# Tuning a helical minibinder against HPr

The starting design is a 76-residue minibinder that sets two helices against the phosphocarrier protein HPr from Anatilimnocola. Every structure here is computed, and every change in binding is a prediction rather than a measurement.

The target sequence: MSETSAQRTVVVANTQGFHARPAHLFVKLAMSYKCKVQIRKGNQVIDGKSILDLLTLGAGNGTQLQLQATGADAEEAVEALAQLVEGGFGELNENGHEPAAN

The starting binder: SLARTLREIREVLEEYAAIGRFVEAELERRFPGIEESEGEGAEARRAEKRRLQRIARRSITENPPASLRRVLRRAQ

The predicted pose of the binder on its target:
Amino acid sequence: MSETSAQRTVVVANTQGFHARPAHLFVKLAMSYKCKVQIRKGNQVIDGKSILDLLTLGAGNGTQLQLQATGADAEEAVEALAQLVEGGFGELNENGHEPAAN
Amino acid sequence: SLARTLREIREVLEEYAAIGRFVEAELERRFPGIEESEGEGAEARRAEKRRLQRIARRSITENPPASLRRVLRRAQ
Repeated sequence: MSETSAQRTVVVANTQGFHARPAHLFVKLAMSYKCKVQIRKGNQVIDGKSILDLLTLGAGNGTQLQLQATGADAEEAVEALAQLVEGGFGELNENGHEPAAN
Repeated sequence: SLARTLREIREVLEEYAAIGRFVEAELERRFPGIEESEGEGAEARRAEKRRLQRIARRSITENPPASLRRVLRRAQ
């Protein structure tokens, strides 16, 4: 098995940031890949397959994160996870903004 | 309509229940059998488990979905 490494910098796009629902979505997607997944926020590195780590990360709107993966499906994983984060975890409309709260 | 509102509430509660189950499964994975554990450091590990439980509960309760917050505000 070859070991592939991939990484991509993303910015948290949804207004409420990386709260319980986004963390759950991220972990479920990350766990569907076999590679090791990590997230860097500044000097803090956490396990991207750990919902507890994600909930303690404190990544609000506008936070810059580096998604890192190592393993055979690393490139695929990073691309999918980056799209989830950049898409605001499904909380943004087609224009990149959250719908009105009403 | 009332029926749609109740359905939306049920869906949010089911989503939160799923998140809670996911958190509890990870806590059990990190701290297997900790309540029955003995020896040096067991109490410290139980305390760490409780700390993580509190953090998870706060993150869930302090950031409810916007749809639920709107429903709760209107019910006031």

On the binder's first helix, E15 forms a salt bridge with target R21, while I19 and F22 lie against the helical surface around target H24. Farther along, binder E26, L27 and R30 gather around target S50 to D53. The second helix reaches target H19, A20, L55 and T56.

Each trial modifies the parent, the best design up to that point, and is ranked against it.

## Trial 1

Q: What does A18E, an added acid on the first helix, do?

A: The ranking stays about the same. Binder A18 only grazes target H24, whereas glutamate rests against it and pairs with target K28. Binder E15 loses its packing against target R21, which may offset the gain. The parent stays.

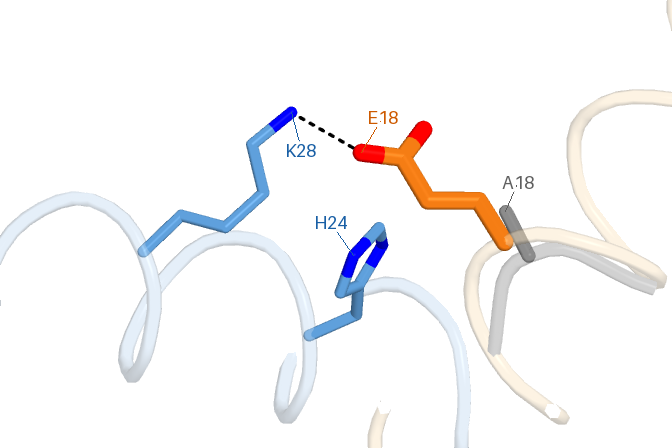
A18E near target H24 and K28, with the old side chain gray, the new one orange and target residues blue. Throughout, dashed lines are the polar contacts of just the one model drawn; the discussion ignores those that don't recur across predictions.

## Trial 2

Q: How does A66L+R70K, on the second helix, compare?

A: It ranks higher and becomes the parent. Leucine brushes target Q16 and E94, where alanine brushed only Q16, and neither residue at 70 has a lasting contact. Elsewhere, binder I19 picks up target R21 and binder F22 leaves target K28. The fit may shift subtly, but neither substitution can be credited alone.

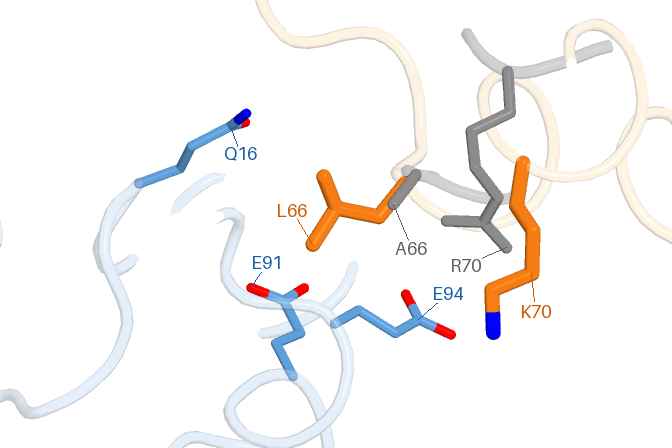
A66L+R70K with target Q16, E91 and E94, the old binder overlaid on the new pose.

## Trial 3

Q: What happens with E15M+S59N, one change on each helix?

A: The pair ranks far lower, and the binder cannot be placed reliably. In the parent, binder E15 pairs with target R21, and binder S59 hydrogen-bonds to the backbone of target A20. Methionine removes a charge and asparagine may crowd a close approach, but their effects cannot be separated.

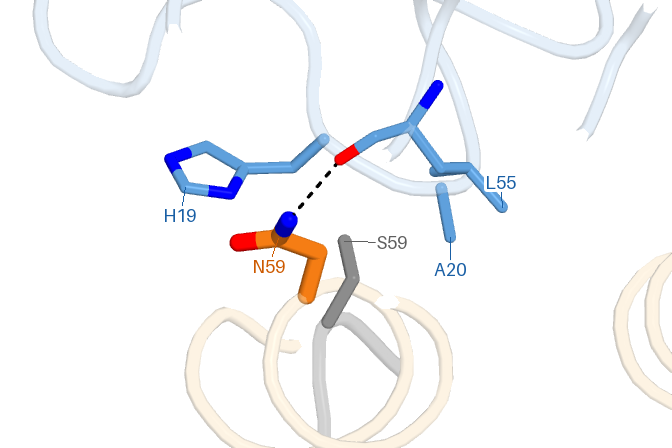
S59N beside target H19, A20 and L55.

## Trial 4

Q: How does the first helix take L27A+R30K?

A: This design ranks lower. Binder L27 and R30 both lean on target L52; alanine scarcely reaches it and lysine no longer packs there. Lysine keeps the hydrogen bond to target S50 and the salt bridge to D53, so lost cover over the greasy L52 is the likely cost.

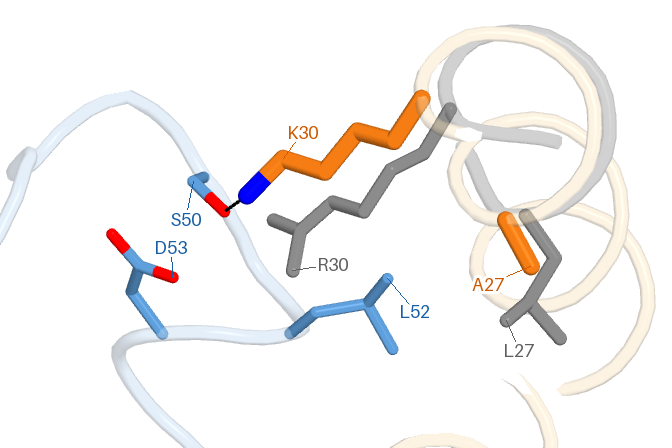
L27A+R30K with target S50, L52 and D53.

## Trial 5

Q: What comes of shortening side chains with E15D+V23A+L52V?

A: The ranking falls far lower, with no trustworthy bound arrangement. In the parent, binder E15 meets target R21, binder V23 meets target I51, and the binder's own L52 meets target L52. Pulling back from all these partners together plausibly loosens the fit.

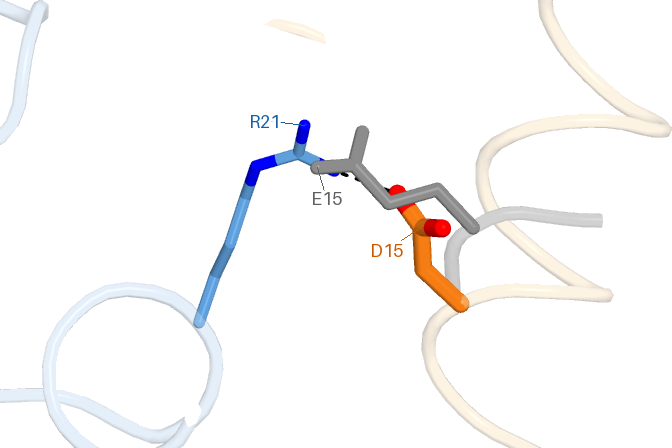
E15D beside target R21.

## Trial 6

Q: What does A18E do in the current parent?

A: Here it ranks lower. Alanine has no regular partner, while glutamate again lies against target H24 and pairs with K28, and binder F22 regains target K28. These added contacts do not explain the drop.

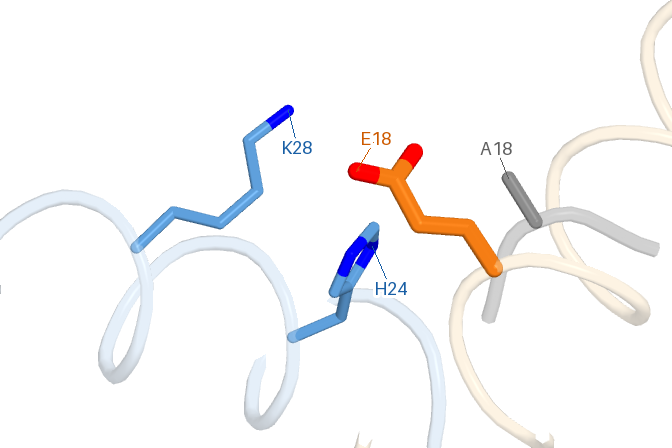
A18E with target H24 and K28.

## Trial 7

Q: How does E15D fare alone?

A: Aspartate ranks lower. Binder E15 both packs against target R21 and pairs with its charge, while D15 keeps neither interaction. The charge is the same but the side chain is a carbon shorter, which suggests that reach matters.

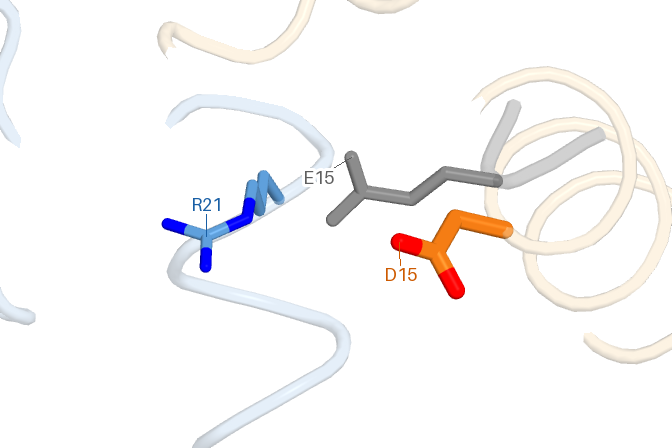
E15D and target R21.

## Trial 8

Q: What is the effect of G20A+N63S+P65L?

A: The trio ranks higher and is carried forward. Binder N63 rests against target H19, and the smaller serine hydrogen-bonds to it. Binder positions 20 and 65 have no consistent target contact before or after, although replacing glycine and proline often steadies a helix. Any of these changes could contribute.

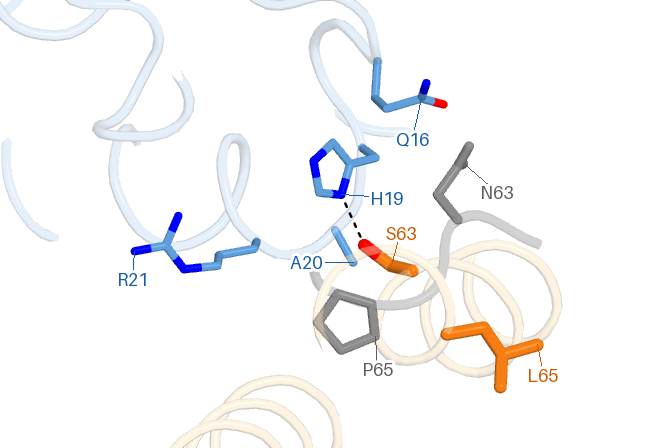
N63S+P65L near target Q16, H19, A20 and R21.

## Trial 9

Q: What follows from I19S, midway along the first helix?

A: It ranks far lower. Binder I19 nestles among target A20, R21 and H24, all of which serine merely skims. A small polar group probably leaves a gap where branched hydrocarbon filled the interface.

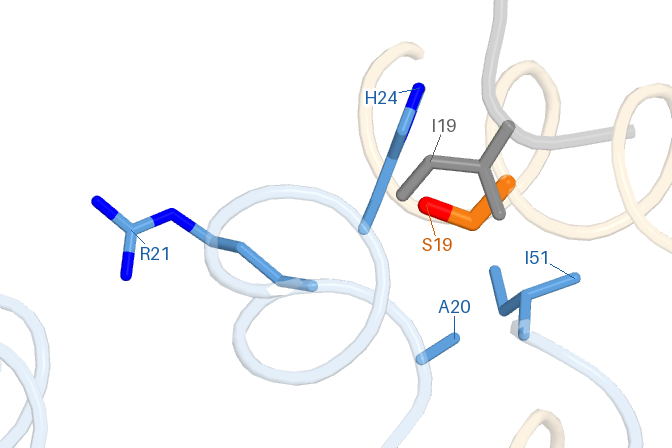
I19S with target A20, R21, H24 and I51.

## Trial 10

Q: Where does F22Q+L66A land?

A: It ranks lower than the parent. Binder F22 spans target H24, V27, M31 and I51, but glutamine keeps only I51, and alanine at 66 lets go of target Q16. New contacts, binder Y16 with target A20 and binder I60 with target L55, do not compensate. Losing the ring from a largely nonpolar patch is the likelier cause, though it is not isolated.

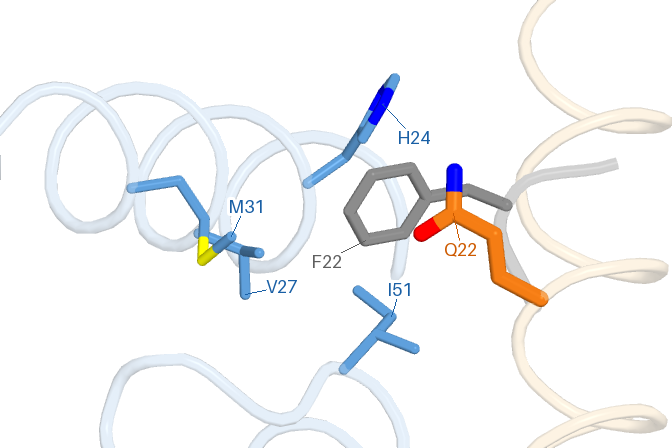
F22Q facing target H24, V27, M31 and I51.

## Trial 11

Q: And A18E, now that the parent has changed again?

A: The ranking is essentially level, so alanine stays. Glutamate reaches target H24, which alanine does not, but forms no salt bridge with K28 this time. Extra contact at this position has brought no predicted benefit in any of these parents.

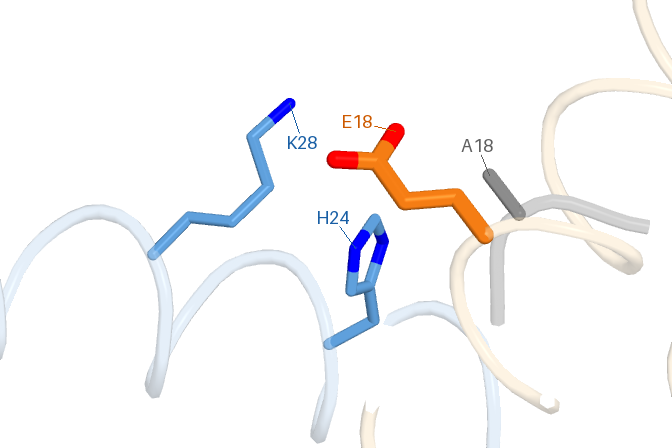
A18E alongside target H24 and K28.

## Trial 12

Q: What does Y16R do to the first helix?

A: The design ranks lower. Binder Y16 lies against target R21, whereas arginine finds no stable partner, perhaps because like charges repel. Binder P64 gains target Q16 and binder L65 gains target R21 and E91, without making up the loss.

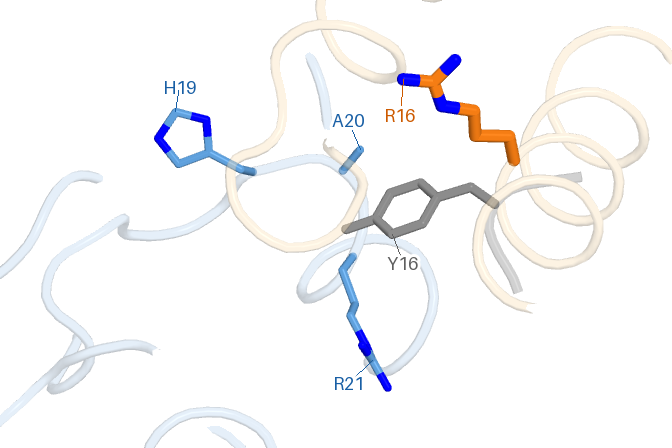
Y16R near target H19, A20 and R21.

## Trial 13

Q: How does L66K, trading a nonpolar side chain for a charged one, compare?

A: Little changes in the ranking, and leucine is retained. Binder L66 sits against target Q16, which lysine only brushes. That loop contact appears to contribute little.

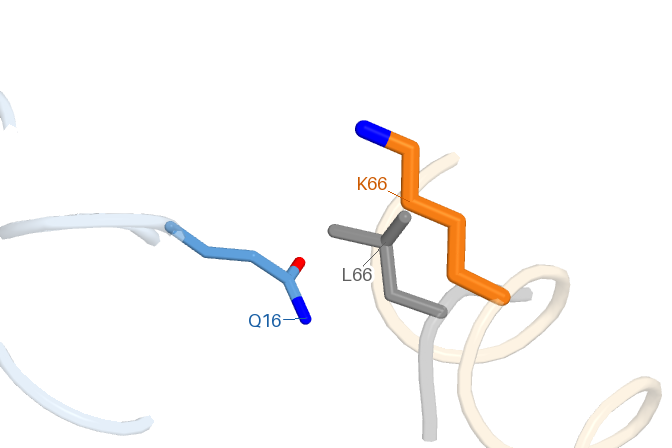
L66K beside target Q16.

## Trial 14

Q: What results from E15H+F22Y+I60V?

A: Together they rank far lower. Histidine gives up the salt bridge and packing with target R21, only skimming R21 and H24. Tyrosine keeps target H24, V27 and I51 but loses M31, perhaps because its hydroxyl suits that patch poorly. Valine sits more firmly against target A20 than isoleucine did, so suspicion falls mainly on the other two.

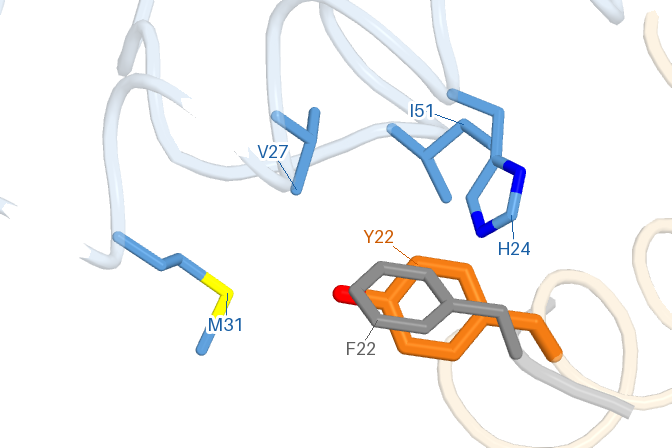
F22Y with target H24, V27, M31 and I51.

## Trial 15

Q: How does the binder respond to I19L+E26F+R51K?

A: It ranks far lower, and its position on the target becomes uncertain. Binder E26 hydrogen-bonds to target S50 and the backbone of I51, which phenylalanine's side chain cannot do. Leucine also reshapes the residue fitted against target A20, R21 and H24, while binder R51 had no regular contact to lose. E26F is a plausible culprit, but unproven.

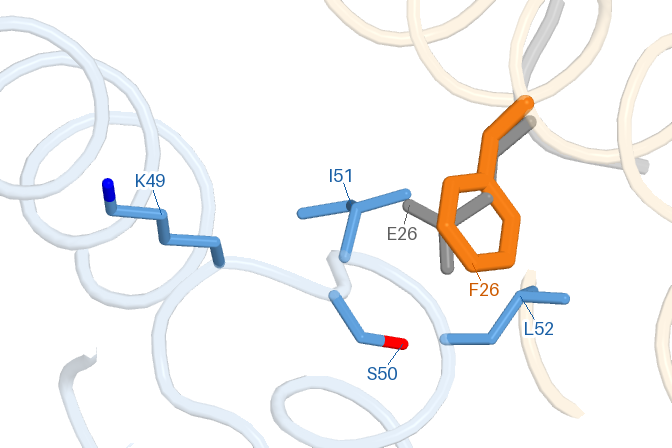
E26F near target K49, S50, I51 and L52.

## Trial 16

Q: What does P64L, in the second helix, bring?

A: It ranks higher, giving a new parent. Neither proline nor leucine keeps contact with the target. However, binder I60 and S63 now settle against target A20, and S63 adds a hydrogen bond to the backbone of target R21. Removing proline may let the helix seat these neighbors better.

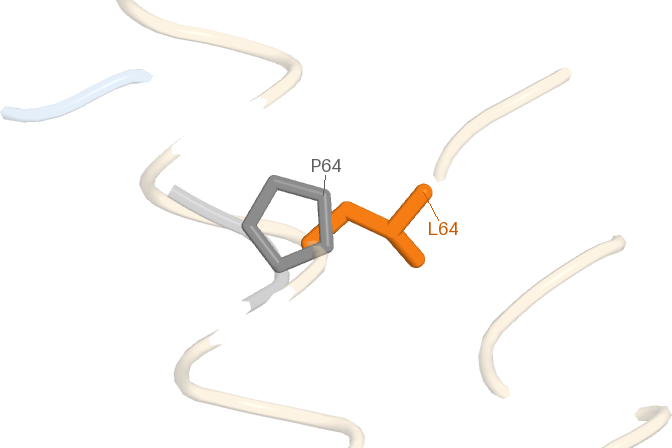
P64L, with no target residue near enough to be drawn.

## Trial 17

Q: What happens when E15L replaces an acid with a hydrocarbon?

A: The two rank about equally, and glutamate remains. Leucine loses the salt bridge but still lies against target R21, while binder Y16 loses its contact with that arginine. Set beside E15D, this suggests that reaching R21 matters more than carrying a negative charge.

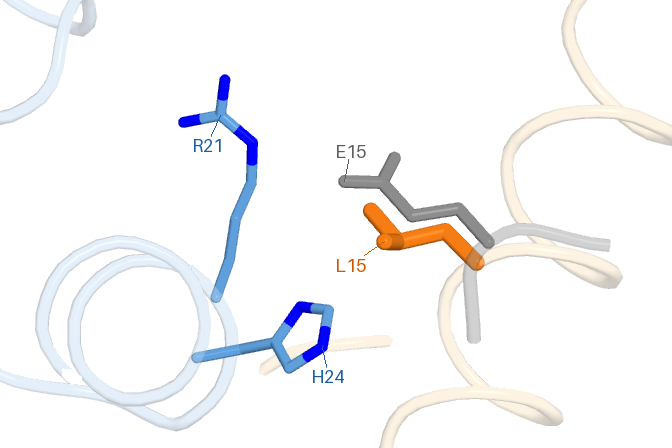
E15L with target R21 and H24.

## Trial 18

Q: How does E40D+L65A+L66A fare?

A: The ranking holds roughly steady, and the parent stands. Binder positions 40, in the loop, and 65 stay clear of the target. Alanine at 66 only grazes target Q16, and binder S63 loses its bond to the backbone of target R21. Neither leucine seems essential in this parent.

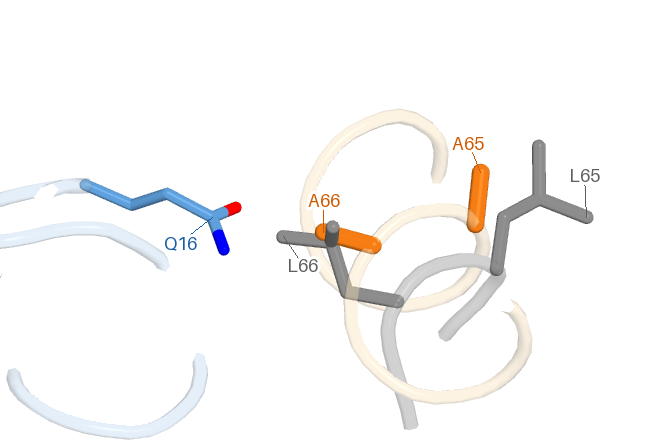
L65A+L66A near target Q16.

## Trial 19

Q: What does I60V do by itself?

A: It makes no real difference to the ranking and is not adopted. Both branched side chains rest against target A20, so isoleucine's extra carbon appears dispensable.

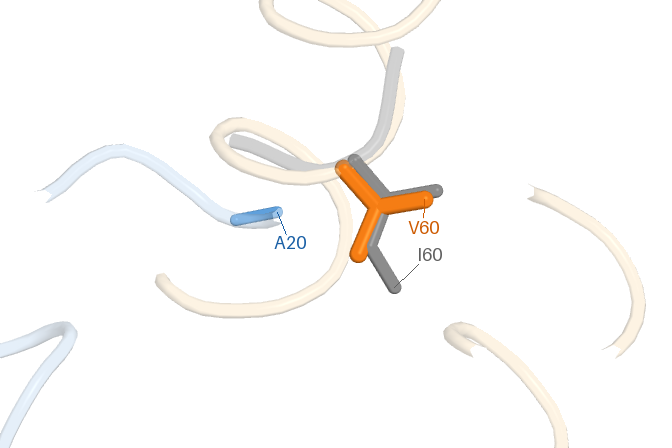
I60V beside target A20.

## The resulting design

The best design comes from trial 16 and carries G20A+N63S+P64L+P65L+A66L+R70K. It ranks far higher than the start, and its interface is predicted with confidence.

Its sequence: SLARTLREIREVLEEYAAIARFVEAELERRFPGIEESEGEGAEARRAEKRRLQRIARRSITESLLLSLRKVLRRAQ

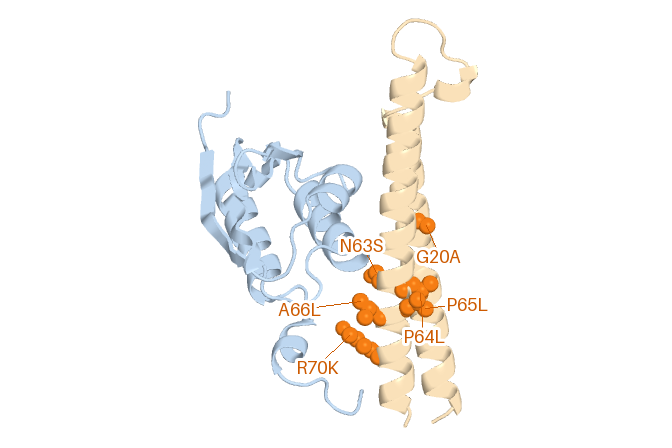
The final complex, with the target pale blue, the binder pale orange and side chains that differ from the start as orange spheres.

## What this target wants

The predictions favor a well-filled nonpolar center: binder I19 against target A20, R21 and H24, and F22 across target H24, V27, M31 and I51. Binder V23 and L27 extend this surface over target I51 and L52. Beside it, the favored designs keep binder E26 hydrogen-bonded to target S50 and the I51 backbone, and R30 covering target L52 while pairing with D53.

Near target R21, binder position 15 seems to need reach, with glutamate and leucine both serving, and position 16 favors tyrosine over arginine. On the second helix, the best model has small serines at 59 and 63 bonding near target H19 to R21, isoleucine at 60 (valine does as well), and leucine in place of proline at 64.

The predictions argue against a small polar residue at binder position 19, aspartate at 15 and arginine at 16, and, from combined substitutions only, against disturbing F22, E26 or the cover over target L52. An added glutamate at binder position 18 offers no predicted gain, even when it forms a salt bridge.